# Side-chain changes in a minibinder against a VapC family toxin

The site on this type II toxin-antitoxin system VapC family toxin posed a problem of mixed chemistry. Its helices and loops placed aliphatic and aromatic side chains beside serines and charged groups. A binder covering such a surface had to bury the nonpolar parts while leaving the polar ones either in water or with a partner.

Target sequence: MIILDTDHLSILQYASPKSESLSRRLVESDEAVFATVISLEEQSRGWISVLGRYSSDLTKQVQCYQRICEMHLFYSAWNLLTFSDTAAGHFERLRREKVRIGSSDLKVASIALSQDALLLTANTRDFEKVRDLRSEDWLGD

Starting minibinder, 76 residues: MKLEELFEEFLKIAKDPQLKERAKEALEIVENAGGLPNKDEKAQVYNLLLFIKISPPVTPEEKKLAKEIVRELAKQ

Co-folded model of the target and the binder:
């Protein structure tokens, strides 16, 4: 099983320059590929914050709601892993072990541990702090 | 062209209507490109093939053909 962190998922979402090579490598892999609800939460918070910032600018709000609709359609194509009771158990354990990474990243790590999955992320330095987590950066050269 | 032939083979074996529809979209892109898709067209085809991979259920035979199509795209 392969899990995409938000940075990898965004490359596919916006057809960024590395989208072709990433998609090819993912299709060639025998592993099933998943996203997590944490990416959806992060992007949703971002757009809700933009709407709040531009509360008096209807042109910006029009653009923002269009992006929210596009985000919904994109995520509807994916099987999303949730933050399960098993993942919550890993999260609590990692907090007790004083693993110092951001709360959202710790939730992603916990989901990946619960699935015994390979996490694809550009932030391998932070995720290396999580024992037994496999992570790789497929956006590198 | 071998690429178009591989997509036609996929369409013959695919059972799920959504997988068939996506394979038809990808084949149309390749046909409109004369079997030689440019970089942006290849990216669209790779994204459609990725959707086939992430959509359960996919048979082992469908998965094998998708890998062959990806390899054929990469030769160009």

All structures and outcomes here were computed, and no affinity was measured. Each design was made from the best one so far, called the parent, and compared with it.

## 1. p.Tyr46Gln

Glutamine replaced Tyr46 in helix 3 of the binder. The starting design had no reliable placement on the toxin, so the tyrosine's partners were unknown. The change was predicted to destabilize the complex and was dropped. The variant could not be placed either, leaving the loss of aromatic surface as only a possible cause.

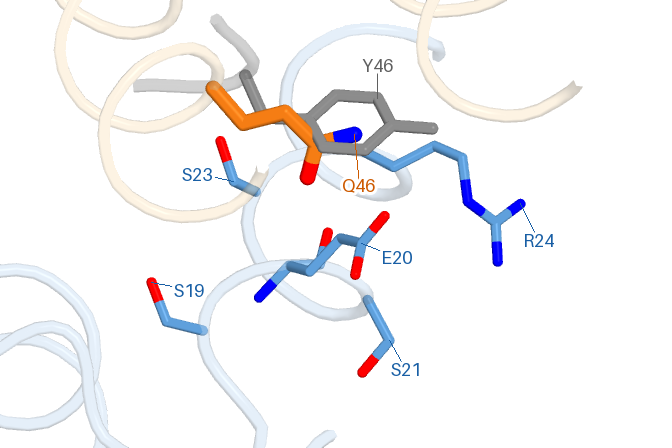
The p.Tyr46Gln change near target Glu20, Ser23 and Arg24, with the old side chain gray, the new one orange and target residues blue. Only one of the repeated predictions is pictured each time, with dashes for its possible hydrogen bonds; the description keeps to bonds found in a majority of the models.

## 2. p.Leu50Ile

Binder Leu50, a turn further along helix 3 and also without assignable contacts, became isoleucine. Predicted stability stayed about the same, and the parent was retained. The binding geometry remained uncertain, so moving the branch point of this side chain revealed little about its surroundings.

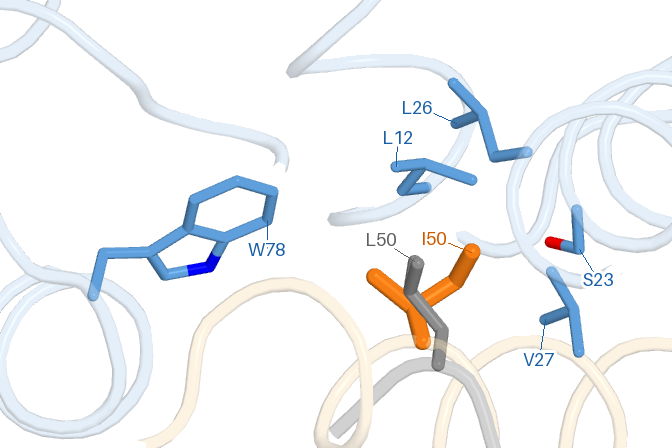
The p.Leu50Ile change with target Leu12, Ser23, Leu26, Val27 and Trp78.

## 3. p.Lys42Leu and p.Lys53Glu

Two helix 3 lysines with unknown partners changed together, Lys42 to leucine and Lys53 to glutamate. The pair was predicted to destabilize the complex and was discarded. No trustworthy contacts emerged. A more negative binder may have suited this acidic site poorly, but the two changes could not be judged separately.

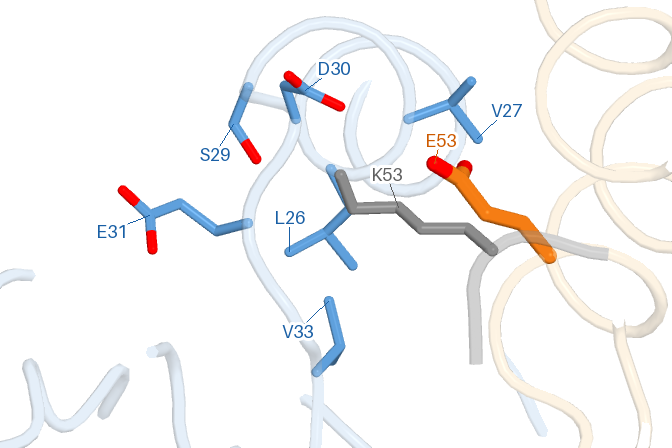
The p.Lys53Glu change beside target Leu26, Ser29, Asp30 and Glu31.

## 4. p.Tyr46Phe and p.Lys63Asp

Binder Tyr46 lost its hydroxyl, and Lys63 in helix 4 became aspartate. Neither had defined contacts in the parent. The changes left predicted stability essentially level and were not kept. This variant did have a definite placement: Phe46 lay against target Glu20 and Arg24, while Asp63 sat near the like-charged target Asp30. Favorable packing and repulsion may have offset each other.

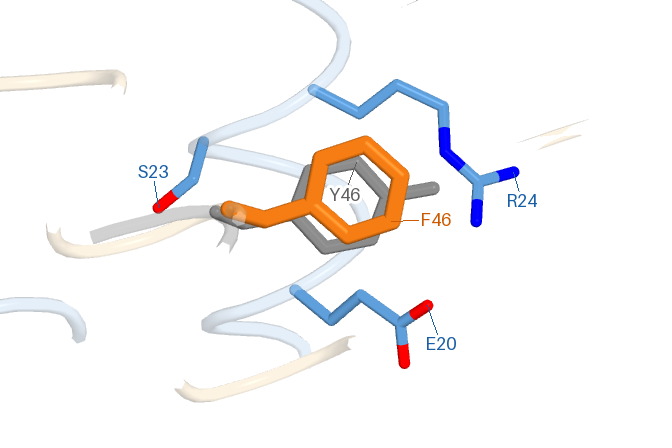
The p.Tyr46Phe change with target Glu20, Ser23 and Arg24.

## 5. p.Phe51Met

Methionine took the place of helix 3 Phe51, whose contacts were likewise undefined. This was predicted to stabilize the complex, and the design became the parent, now with an interface that could be described. Met51 only grazed target Ala77, too little to explain the gain. Possibly a flexible chain let the helix settle where a rigid ring had hindered it.

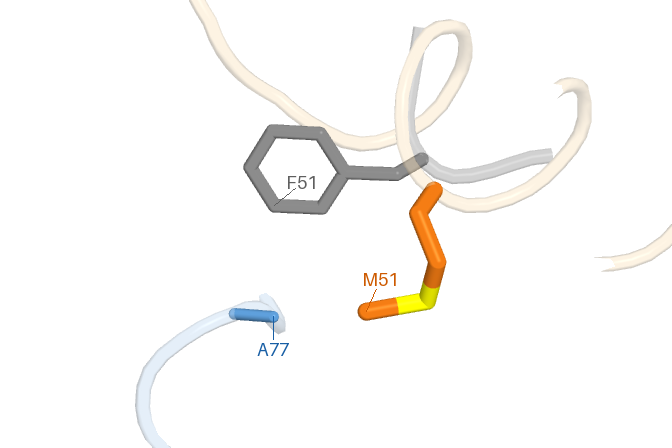
The p.Phe51Met change next to target Ala77.

## 6. p.Ile54Pro and p.Pro56Ala

Binder Ile54, late in helix 3, rested on target Trp78, and Pro56 in the following loop met target Asn79. They became proline and alanine, respectively. A less stable complex was predicted, so the parent stood. The variant had no dependable placement. Proline lacks a backbone NH and may have distorted the helix end, although a loop loosened by alanine could also have contributed.

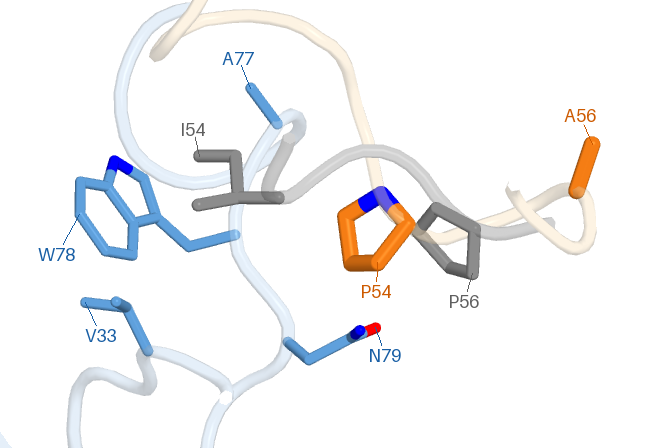
The p.Ile54Pro and p.Pro56Ala variant laid onto the parent's pose, with target Val33, Ala77, Trp78 and Asn79.

## 7. p.Ile54Val

The same isoleucine, lying against target Trp78, was shortened by one carbon to valine. The complex was predicted to be about as stable as before, and the change was not adopted. Val54 touched target Val33 as well as Trp78, suggesting that either beta-branched side chain could serve this nonpolar patch.

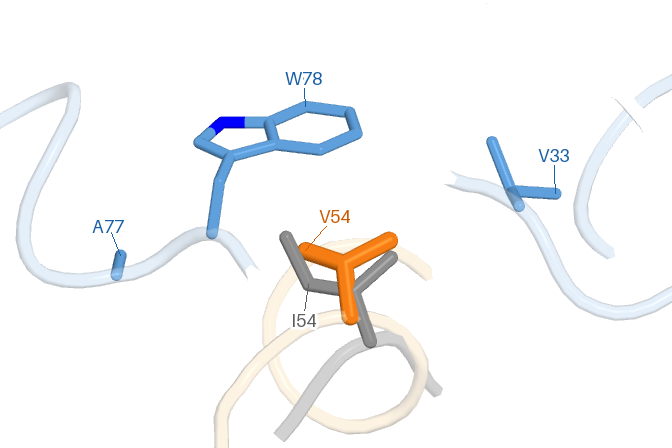
The p.Ile54Val change with target Val33, Ala77 and Trp78.

## 8. p.Leu49Phe

Helix 3 Leu49, in contact with target Val27, was enlarged to phenylalanine. The ring was predicted to destabilize the complex, and leucine stayed. The binder's position became uncertain. Since both residues were hydrophobic, size or shape was the likelier problem.

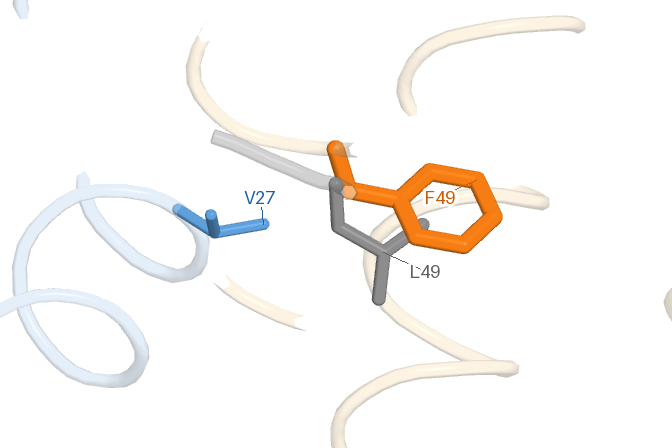
The p.Leu49Phe change beside target Val27.

## 9. p.Lys53Asn and p.Val70Phe

Binder Lys53 hydrogen-bonded to the backbone of target Leu26, Ser29 and Glu31, while Val70 in helix 4 leaned on target Val27 and Glu28. Replacing them with asparagine and phenylalanine, respectively, was predicted to destabilize the complex. Neither change was kept, and no clear interface remained. Asparagine was probably too short to reach the same carbonyls, and phenylalanine may have crowded its neighbors, but either could have caused the loss.

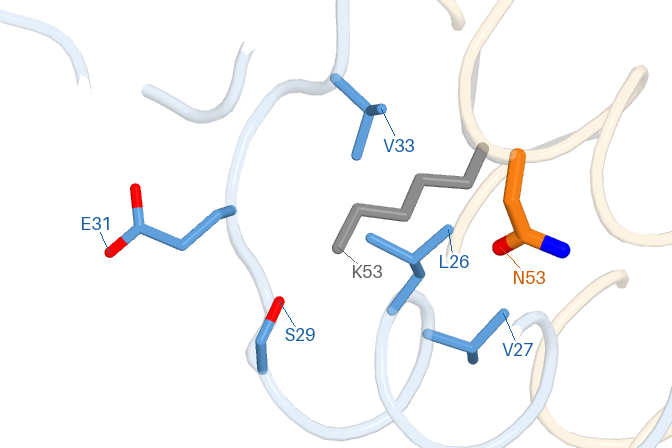
The p.Lys53Asn change with target Leu26, Val27, Ser29 and Glu31.

## 10. p.Ala43His

Ala43, early in binder helix 3, touched target Glu20 and was changed to histidine. Destabilization was predicted, and the parent was retained. The variant could not be positioned reliably. A rigid ring close to the backbone may have fitted poorly at this edge of the site.

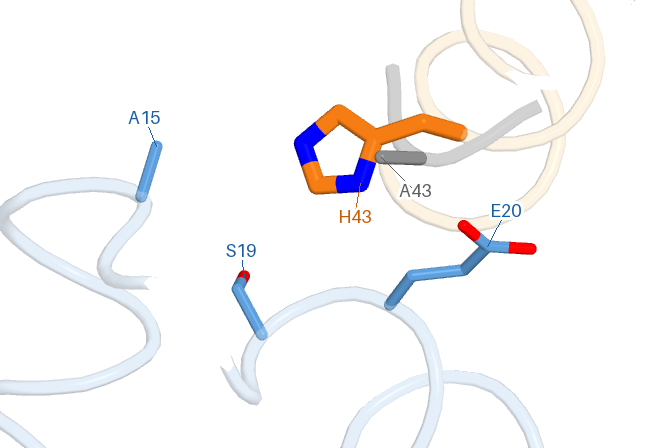
The p.Ala43His change near target Ala15, Ser19 and Glu20.

## 11. p.Val70Ser

Serine replaced binder Val70, which lay against target Val27 and Glu28. The change was predicted to stabilize the complex greatly, and it joined Met51 in the new parent.

Ser70 kept both neighbors and added a hydrogen bond to target Glu28. Elsewhere, binder Lys53 gained packing against target Val27, and binder Lys67 and Arg71 against Glu28. The small polar residue probably gave the carboxylate a partner while letting helix 4 draw closer.

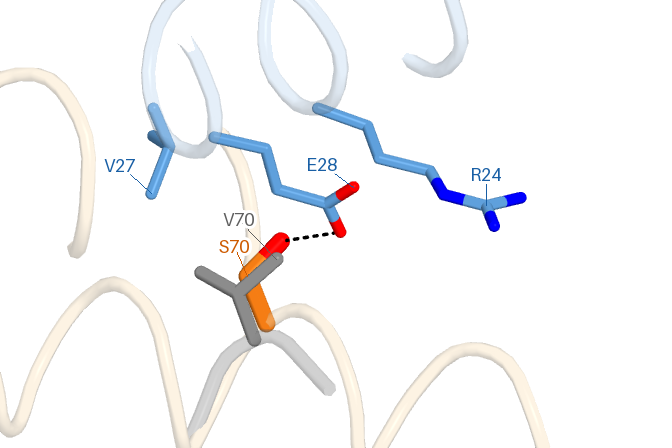
The p.Val70Ser change with target Arg24, Val27 and Glu28.

## 12. p.Leu50His

Binder Leu50, nestled among target Leu12, Ser23, Leu26 and Val27, became histidine. The complex was predicted to be strongly destabilized, and the change was dropped. No credible binding geometry survived. Given that isoleucine had been tolerated in the starting design, the likely cost was putting a polar ring into a mostly aliphatic pocket.

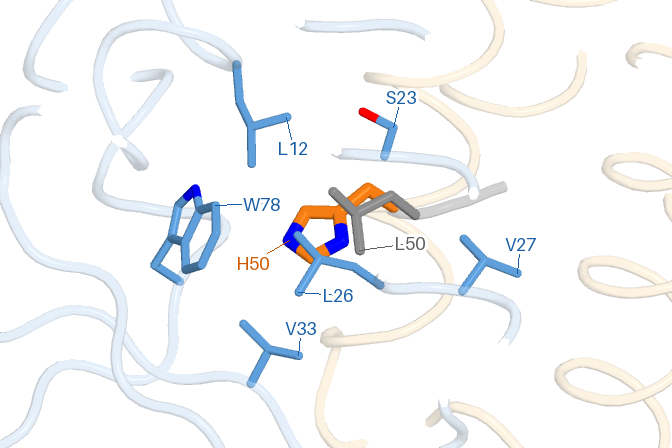
The p.Leu50His change among target Leu12, Ser23, Leu26 and Val27.

## 13. p.Ala43Asn

Asparagine was substituted for binder Ala43, still in contact with target Glu20. It was predicted to destabilize the complex and was not carried forward. Yet Asn43 kept that contact and hydrogen-bonded to the Glu20 backbone, and binder Lys53 gained packing against target Leu26. These contacts did not explain the loss, though stripping water from the amide may have cost more than the bond returned.

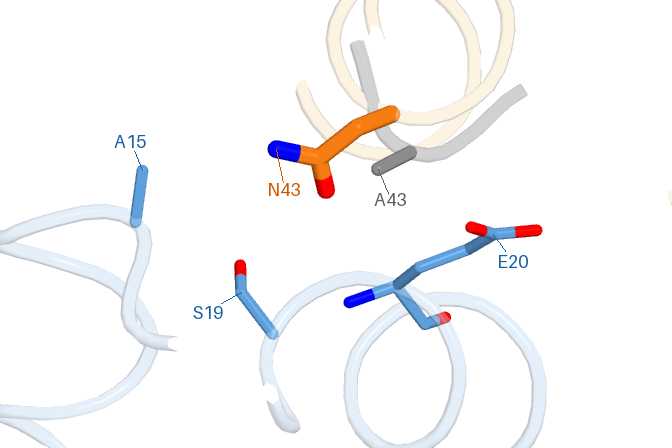
The p.Ala43Asn change near target Ala15, Ser19 and Glu20.

## 14. p.Tyr46Asp and p.Lys67Tyr

Binder Tyr46 lay across target Glu20 and Arg24, while helix 4 Lys67 touched target Glu28 and formed a salt bridge with Asp30. They became aspartate and tyrosine, respectively. A large destabilization was predicted, and the parent stood. The variant had no convincing placement. It put an acid where a ring had met Glu20 and also removed the bridging charge, either of which could have been costly.

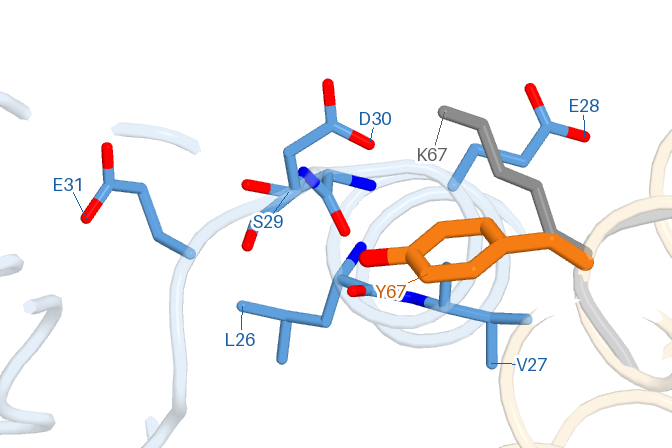
The p.Lys67Tyr change, with the variant laid onto the parent's pose, near target Glu28, Ser29, Asp30 and Glu31.

## 15. p.Lys67Phe

Binder Lys67, the partner of target Glu28 and Asp30, was changed alone to phenylalanine. This was predicted to destabilize the complex, so lysine remained. Phe67 still touched Glu28, but the Asp30 salt bridge was gone and binder Ser70 lost contact with target Val27. Binder Arg71 gained a bridge to Glu28 while coming close to the like-charged target Arg24. The acidic loop apparently favored a cation over a ring.

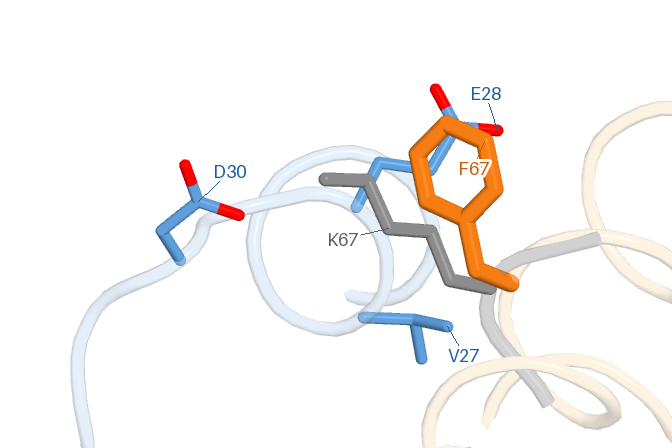
The p.Lys67Phe change with target Val27, Glu28 and Asp30.

## 16. p.Tyr46Ser

Binder Tyr46, spanning target Glu20 and Arg24, was reduced to serine. The change was predicted to destabilize the complex severely and was discarded. Ser46 made only glancing contact with target Glu20, Ser23 and Val27, and binder Ala43 came away from Glu20. Together with the glutamine, aspartate and phenylalanine designs, this suggested that the position needed a ring to cover the hydrocarbon stems of the charged target residues.

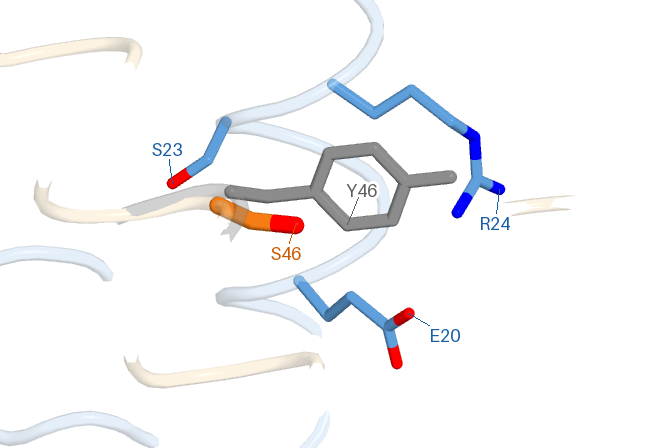
The p.Tyr46Ser change with target Glu20, Ser23 and Arg24.

## 17. p.Ile54Val and p.Arg71Lys

Binder Ile54, on target Trp78, became valine, and helix 4 Arg71, on target Glu28, became lysine. Together they were predicted to stabilize the complex, and both entered the parent.

Val54 reached target Val33 and Trp78, Lys71 stayed against Glu28, and binder Pro56 gained contact with target Trp78 and Asn79. Closer seating of that binder loop may have helped. Valine alone had been neutral in an earlier parent, so the gain could have come from lysine, from the pairing, or from valine acting differently once Ser70 was present.

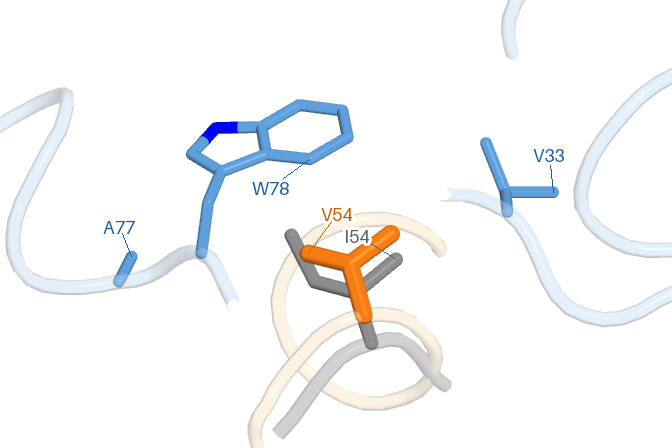
The p.Ile54Val change beside target Val33, Ala77 and Trp78.

## 18. p.Ala43Arg

Arginine replaced binder Ala43 at its contact with target Glu20. The prediction was a more stable complex, and the change was kept. Arg43 lay against target Pro17 and Glu20. Binder Asn47 gained hydrogen bonds to target Ser19 and Ser23, and binder Met51 reached target Phe74. No salt bridge appeared for Arg43, so its advantage over histidine and asparagine may have lain in a long, flexible chain that extended the packing and helped seat helix 3.

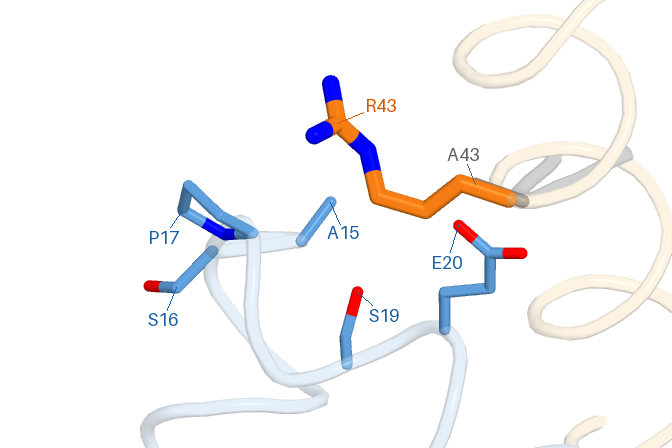
The p.Ala43Arg change with target Ser16, Pro17, Ser19 and Glu20.

## What the predictions favored

Design 18 was the best overall. It carried p.Ala43Arg, p.Phe51Met, p.Ile54Val, p.Val70Ser and p.Arg71Lys, and was predicted to form a far more stable complex than the starting design, with a confidently modelled interface.

Final sequence: MKLEELFEEFLKIAKDPQLKERAKEALEIVENAGGLPNKDEKRQVYNLLLMIKVSPPVTPEEKKLAKEISKELAKQ

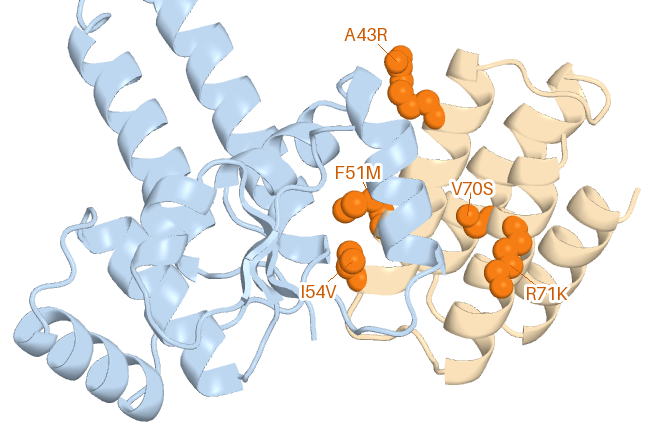
The whole final complex, with the target pale blue, the binder pale orange and side chains that differ from the start as orange spheres.

The predictions favored a largely nonpolar face on binder helix 3. An aliphatic residue at position 50 sat among target Leu12, Leu26 and Val27, flanked by leucine at 49 and an aromatic ring at 46 over target Glu20 and Arg24. Methionine at 51, valine at 54 and the loop proline at 56 covered the patch around target Trp78.

Around this core, the models favored polar groups with suitable reach. Binder Arg43 extended to target Pro17, Asn47 paired with target Ser19 and Ser23, and Lys53 bonded to the backbone where the target helix gave way to a loop. On binder helix 4, Lys67 bridged to target Asp30, while a small hydroxyl-bearing residue at 70 and lysine at 71 met target Glu28.

The changes to avoid, by these predictions, were nonaromatic polar residues at binder position 46, phenylalanine at 49 or 67, histidine at 50, and histidine or asparagine at 43. Replacing Lys53 or putting proline at 54 was also disfavored, although each was tested only alongside another change.